Q: The target is a bacterial YcfA family protein: MPKKIRELKAILRKAGFICLKDRGKGSHTVWEHPNVEKNVILSGKDGRDAQRYQEKRVEEAVKEAKKNEQS

The starting nanobody, numbered sequentially along its chain, is: QWQLVESGGGLVQAGGSLRLSCTASGFPVSITGMGWYRQTAGNEREWVAFIYINDIIRYADSVEGRFTISRDNAKNTVYLQMNSLKPEDTAVYYCAAKDFDPERLVSKQYWGQGTPVTVSS

Computed backbone of the complex, before any changes:
């Protein structure tokens, strides 16, 4: 079952990402973490099903944030 | 061509203070996220302090309350004030700029050469 976009956002917040509210366009949100070189872009409203590529990117980004974060 | 140059590292006794500087050329420091990272031998580079483009500031738990990041746009420079230094703060400290182009969805990270800091007991 695909996750909802709101669930991906919750995962990012829990992993220490900050949403850059003024950097998105339309339904896009931009998520930044100091340990993650490429920002995570999520498109779609909170209640929509995530696409597979969005789930993969969030999983990869969370792993990068956690491997380099020491507290 | 974007460049970052760190300075201010050196040898200091535990409990002491140092201020690191990172001067940017080719871009204003106000248009990117800016951060300090550190690396010890045999380990991966770790995040220390970060100031986002919207001026939100975050610190690693190990340095919060002791270190302060700041930005001086007039001098195009980012600082790391390090107080109450401990031997475990010994590392090479790197400045980084995290640029994101929302129109092209492109991220790029730029690094300085590093400035070594040694904290002796």
């Amino acid at each position: 079952m695909p996750k909802k976009i709101r669930e991906l956002k919750a995962i990012l917040r829990k992993a220490g990402f900050i949403c850059l509210k003024d950097r998105g366009k339309g339904s896009h949100t931009v998520w930044e973490h100091p340990n993650v070189e490429k920002n995570v872009i999520l498109s779609g409203k909170d209640g929509r099903d995530a696409q597979r590529y969005q789930e993969k990117r969030v999983e990869e980004a969370v792993k990068e944030a956690k491997k380099n974060e020491q507290s | 061509q974007w460049q970052l140059v760190e300075s201010g590292g050196g040898l200091v006794q535990a409990g002491g203070s140092l201020r690191l500087s990172c001067t940017a050329s080719g871009f204003p420091v106000s248009i990117t996220g800016m951060g300090w990272y550190r690396q010890t031998a045999g380990n991966e580079r770790e995040w220390v302090a970060f100031i986002y483009i919207n001026d939100i500031i975050r610190y690693a738990d190990s340095v919060e309350g002791r270190f302060t990041i700041s930005r001086d746009n007039a001098k195009n420079t980012v600082y790391l004030q390090m107080n109450s230094l401990k031997p475990e703060d010994t590392a090479v400290y790197y400045c980084a700029a995290k640029d994101f182009d929302p129109e092209r969805l492109v991220s790029k990270q730029y690094w300085g050469q590093g400035t070594p800091v040694t904290v002796s007991s």

A: Every structure and binding outcome discussed here is computed, not measured.

Q: For the first round, estimate whether Y52F/F100Y/E103A improves, impairs or maintains binding.

A: It likely improves predicted binding, and becomes the parent sequence. In CDR2, Phe52 sheds a hydroxyl, keeps the target's Ile18 and Glu32, and adds Pro34, which may suit a less polar ring. In CDR3, Tyr100 still meets the target's Val30, Asn39 and Ile41, adding packing and a backbone hydrogen bond to Arg23. The backbone of binder Ile31 also bonds to that arginine. Position 103 has no steady contact either way, and no single edit can take the credit.

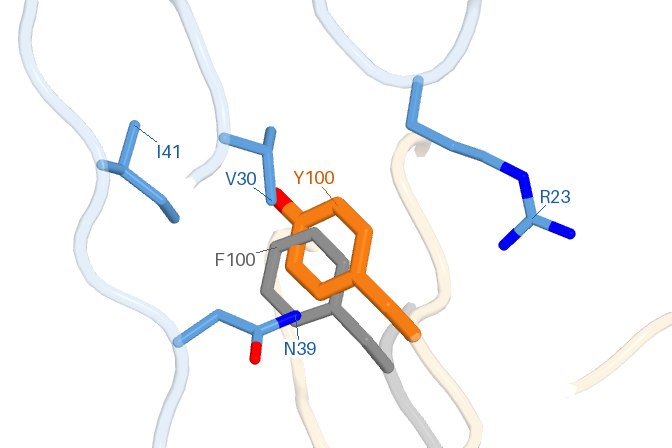
F100Y is shown with the old side chain gray, the new one orange, and target Arg23, Val30, Asn39 and Ile41 blue. In every panel, a dashed line is a polar contact in that particular model; the text follows the consensus of the predictions, so the two can differ.

Q: Would R58K be a step backward for this binder?

A: No, the prediction is more like standing still, so the parent sequence stays. In CDR2, Arg58 only grazes the target's Ile18, while lysine rests against it. Both are long and positive, which may make them interchangeable here.

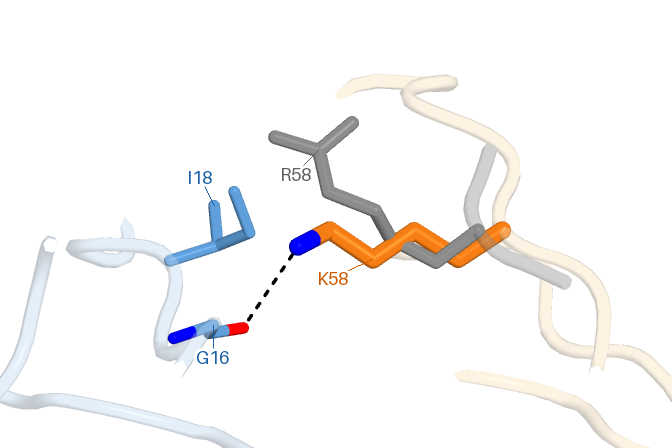
R58K is shown beside target Gly16 and Ile18.

Q: Would G33S/I53S/A103E bind any differently from the parent sequence?

A: Yes, more strongly in the model, and all three edits carry forward. In CDR1, Gly33 has no steady contact, whereas serine hydrogen-bonds to Glu32 on a target strand. That is a plausible source of the gain, though it is not isolated. CDR2 position 53 only brushes the target's Leu20 and Arg23 before and after, Glu103 finds no steady partner, and binder Pro102 loses its packing against that arginine.

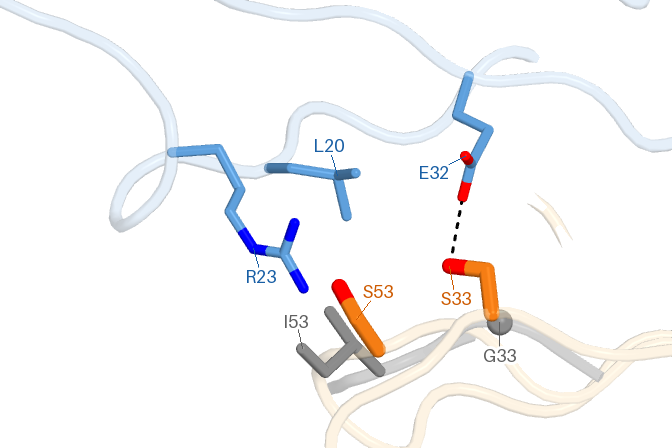
I53S and G33S appear with target Leu20, Arg23 and Glu32.

Q: With S53E/N54W/I56L, would you call the result a stronger or weaker binder?

A: Much weaker, by prediction. Two CDR2 positions that hardly reach the target now engage it: Glu53 forms a salt bridge with its Arg23, and Trp54 lies against its Ile18, Leu20 and Lys21. Leu56 meets target Ile18 as isoleucine does. These added contacts do not explain the loss.

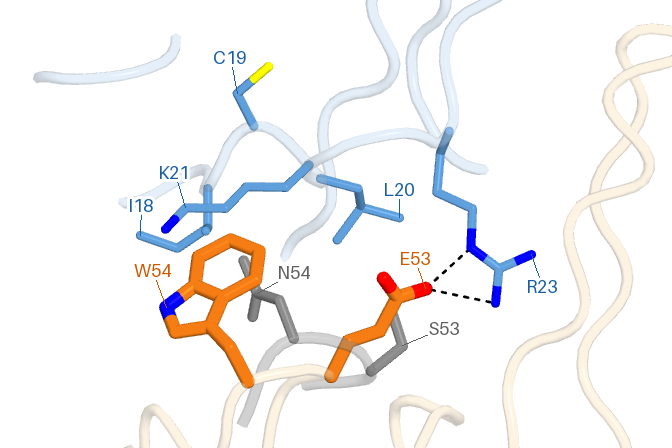
N54W and S53E appear with target Ile18, Leu20, Lys21 and Arg23.

Q: What is your estimate for S33D/F52V/L105Y?

A: It likely impairs binding severely, according to the model. Asp33 gains a salt bridge to the target's Arg23, but replaces serine's hydrogen bond to Glu32 with a like charge close by. Val52 scarcely reaches the target's Ile18 and Glu32 and loses Pro34. In CDR3, Tyr105 extends leucine's contact with target Ile41 to His28 and Val30. Repulsion and the missing ring plausibly outweigh that extra packing.

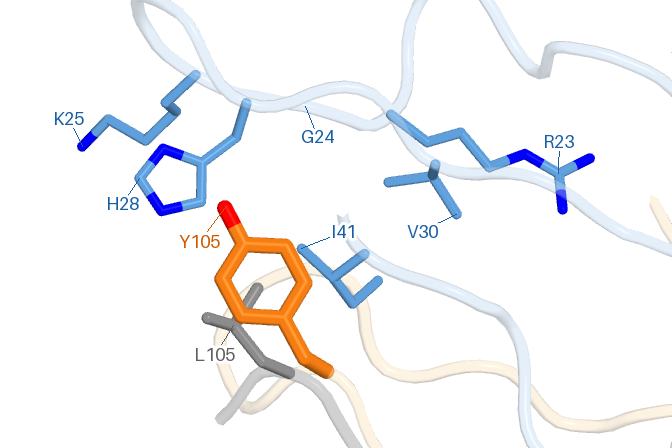
L105Y is shown near target His28, Val30 and Ile41.

Q: Would F50I/I56Y/S107T set the binder back?

A: Yes, predicted binding worsens. In CDR2, Ile50 still meets the target's Pro34 and Tyr56 its Ile18, but binder Phe52 loses its hold on that proline. In CDR3, Ser107 hydrogen-bonds to the target backbone at Glu37 and Asn39; threonine keeps only the latter bond while leaning on Lys38. Either loss could contribute.

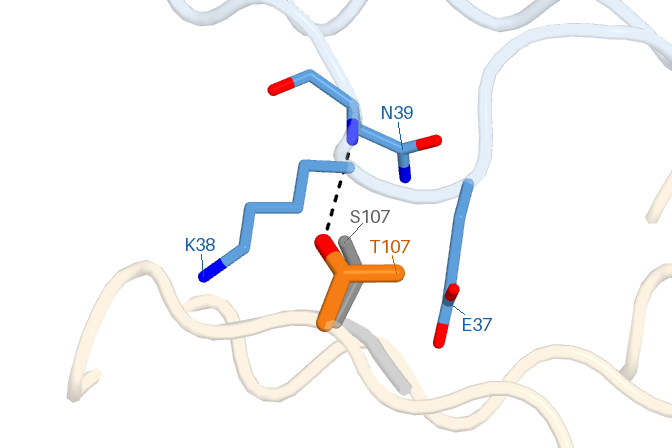
S107T is shown beside target Glu37, Lys38 and Asn39.

Q: Would F50L/F52I/N54L change how well the nanobody binds?

A: Yes, it is expected to bind far more weakly. Leu50 only skims the target's Pro34, and Ile52 keeps its Ile18 but trades Glu32 and Pro34 for Leu20. Position 54 remains peripheral. Removing both rings seems to leave the target's proline poorly covered, although the replacements are hydrophobic too.

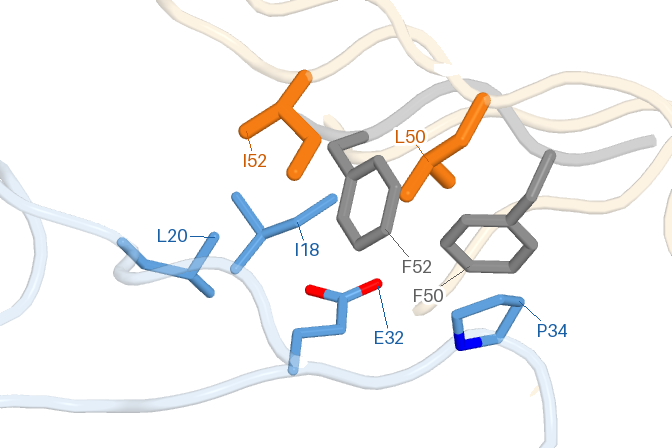
F52I and F50L appear with target Ile18, Leu20, Glu32 and Pro34.

Q: Does S33D/F50L/I56L make a stronger or weaker binder?

A: Far weaker, the prediction says. The nanobody cannot be placed reliably on the target, so there are no new contacts to interpret. One suspect is aspartate, which again replaces the serine that bonds to the target's negatively charged Glu32.

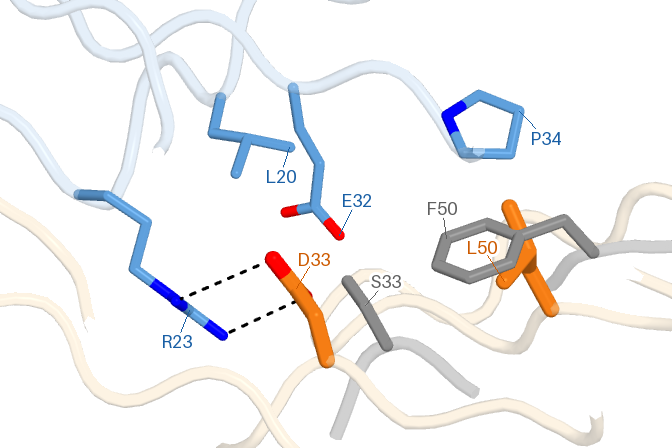
S33D and F50L appear with target Leu20, Arg23, Glu32 and Pro34.

Q: Do you expect N54D to improve, impair or maintain binding?

A: It is expected to impair it. Asn54 lightly touches the target loop at Ile18, Cys19 and Leu20, and aspartate brushes just the first two. The edit adds negative charge and removes a hydrogen-bond donor, but such faint contacts do not reveal the cause.

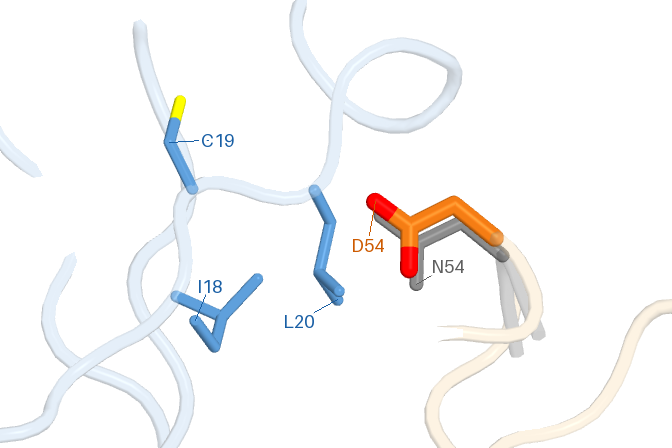
N54D is shown beside target Ile18, Cys19 and Leu20.

Q: Would F50R/S53T/Y100N be a step backward?

A: No, modelled binding holds level, and the parent sequence is kept. Arg50 retains the target's Pro34 and adds a salt bridge to its Glu32, while Thr53 hydrogen-bonds to its Arg23. Asn100 gives up packing on target Arg23, Val30 and Ile41 for a hydrogen bond to Asn39, and binder Asn54 bonds to the backbone of target Cys19. The polar gains may offset the lost packing.

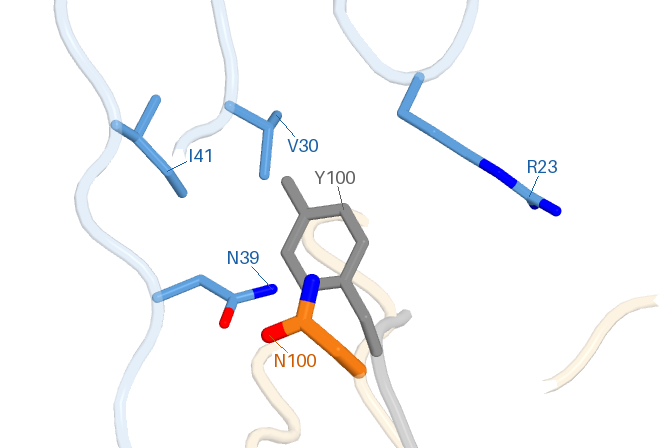
Y100N appears with target Arg23, Val30, Asn39 and Ile41.

Q: Would F52Y/Y100W/S107R bind differently from the parent sequence?

A: Yes, much more weakly in the prediction. Tyr52 exchanges the target's Pro34 for Leu20. Trp100 keeps target Arg23 but loses Val30 and Ile41, and Arg107 forfeits both of serine's hydrogen bonds to the target backbone. These larger side chains may fit poorly, though this round cannot apportion the blame.

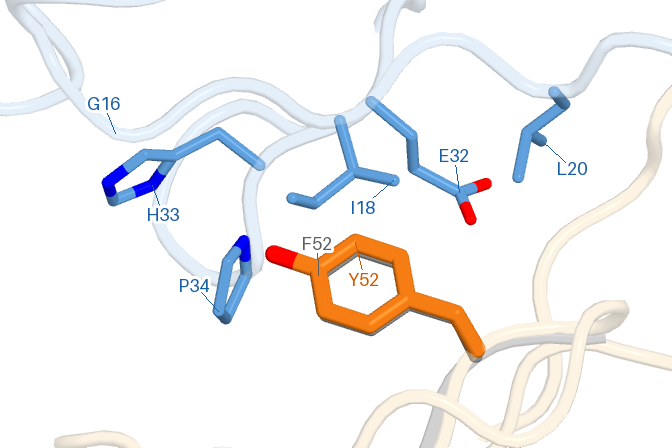
F52Y is shown near target Ile18, Leu20, Glu32 and Pro34.

Q: If Y100H is made, is the binder stronger or weaker?

A: Neither; it is computed to be comparable, and is not carried forward. Histidine keeps the target's Val30 and Ile41, loses Arg23 and hydrogen-bonds to Asn39. A smaller ring apparently still covers these two hydrophobic strand residues.

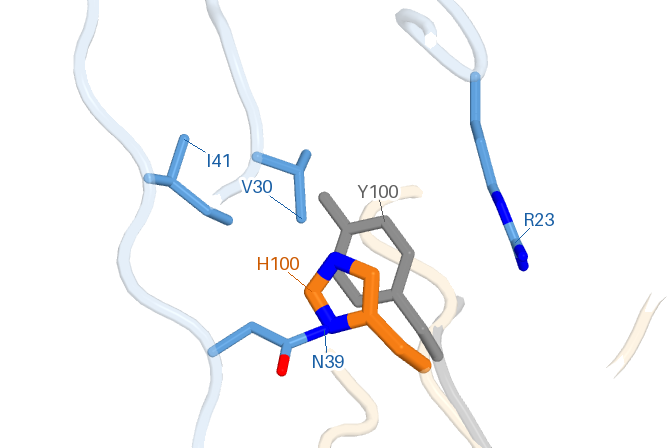
Y100H appears with target Arg23, Val30, Asn39 and Ile41.

Q: Estimate the effect of F52I alone.

A: It likely impairs predicted binding, and by a lot. Isoleucine keeps the target's Ile18 and picks up Leu20, but leaves Glu32 and Pro34. A flat ring seems to span this patch as a short, branched side chain cannot, so this edit could account for much of the F50L/F52I/N54L loss. Binder Lys98 also loses its bond to the backbone of target His33, though that happens without net cost in F50R/S53T/Y100N.

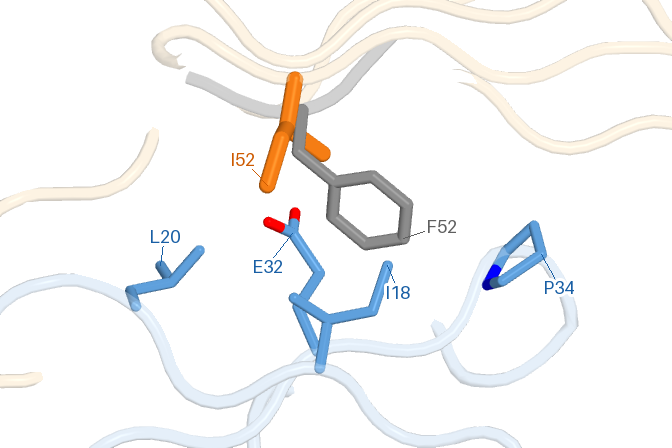
F52I is shown beside target Ile18, Leu20, Glu32 and Pro34.

Q: Does the binder lose ground with S107F?

A: No, it roughly stands still in the model, and the parent sequence keeps serine. The hydrogen bonds to the backbone of target Glu37 and Asn39 disappear, but the ring settles against Val30, Asn39 and Ile41. Hydrophobic packing probably makes up the difference.

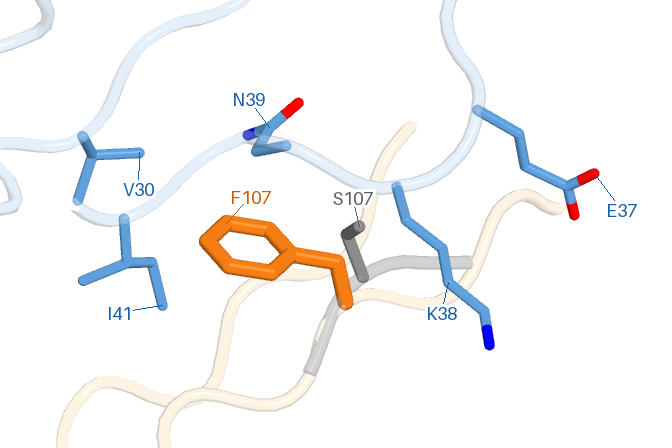
S107F appears with target Val30, Glu37, Asn39 and Ile41.

Q: Would S53Q make any difference to binding?

A: Yes, predicted binding is weaker. Serine hardly reaches the target's Leu20 and Arg23, whereas glutamine lies against both and hydrogen-bonds to the arginine. The contacts do not explain the decline, though holding a long, flexible side chain in place may carry a cost.

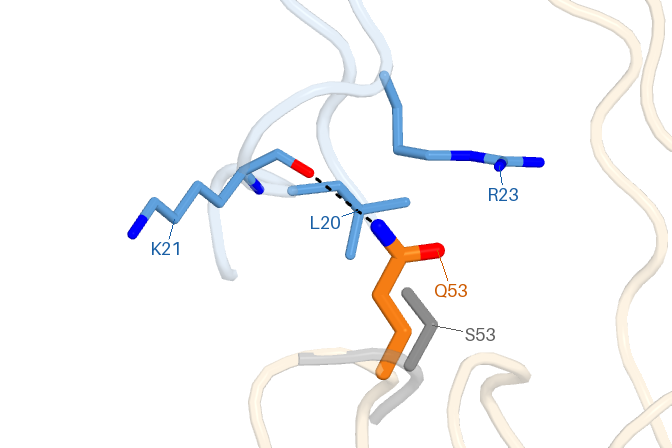
S53Q is shown near target Leu20, Lys21 and Arg23.

Q: Would you call the Y100F variant stronger or weaker?

A: Stronger, as modelled, and it becomes the parent sequence. Phenylalanine keeps the target's Arg23, Val30 and Ile41, adding packing on Asn39 and a backbone hydrogen bond to Arg23. Binder Lys98 gains a bond to the backbone of target Glu37. The partly hydrophobic patch seems to have no need for the hydroxyl. This restores the starting residue, suggesting that the first round's gain comes from its other edits.

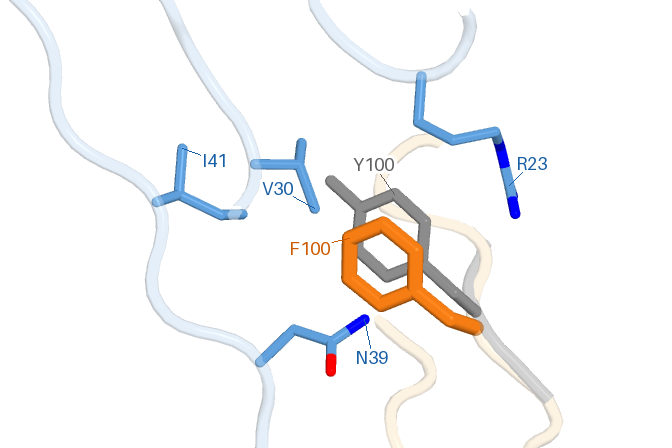
Y100F appears with target Arg23, Val30, Asn39 and Ile41.

Q: Would F50I/P102D/K108Y be a step backward?

A: Yes, computed binding worsens. Ile50 keeps the target's Pro34. In CDR3, Asp102 rests on target Arg23, which proline only grazes, and bonds to the backbone of Gly24, while Tyr108 loses lysine's faint touch on target Glu37. Binder Ser107 stops packing on target Lys38, and binder Gln109 loses its backbone bond to Glu37. Loosening along that target loop may outweigh the gains.

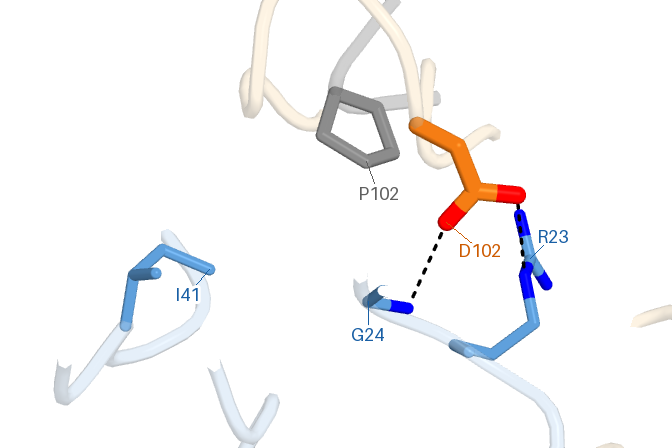
P102D is shown beside target Arg23, Gly24 and Ile41.

Q: Which variant ranks best overall?

A: The parent sequence after Y100F: QWQLVESGGGLVQAGGSLRLSCTASGFPVSITSMGWYRQTAGNEREWVAFIFSNDIIRYADSVEGRFTISRDNAKNTVYLQMNSLKPEDTAVYYCAAKDFDPERLVSKQYWGQGTPVTVSS

Its net edits are G33S/Y52F/I53S. It is predicted to bind far better than the start, with a confidently modelled interface.

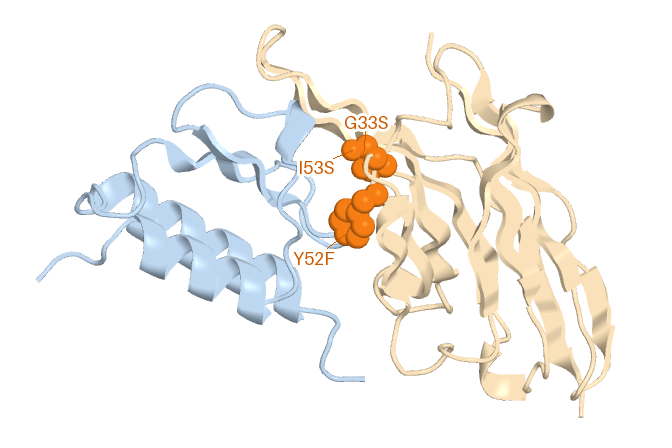
The whole final complex shows the target pale blue, the binder pale orange, and side chains differing from the start as orange spheres.

Q: What does this target want from a binder?

A: The predictions favor aromatic cover around the target's Pro34, supplied by framework Tyr37 and Trp47 and by CDR2 Phe50 and Phe52. Phe52 has the clearest support, and shares target Ile18 with binder Ile56. The target's Glu32 takes complementary polar partners: a hydrogen bond from Ser33 and a salt bridge from Lys98.

In CDR3, they favor Phe100 over tyrosine against the target's Arg23, Val30, Asn39 and Ile41. Binder Lys98, Ser107 and Gln109 hydrogen-bond along the target loop from Val36 to Asn39, although phenylalanine is tolerated at 107, and Glu103 pairs with target Lys25.

On single-edit evidence, the predictions advise against isoleucine at binder position 52, glutamine at 53 and aspartate at 54. Combined edits cast doubt on aspartate at 33 and on isoleucine or leucine at 50. At 53 and 54, they favor small, neutral, polar side chains, even where larger ones touch more of the target.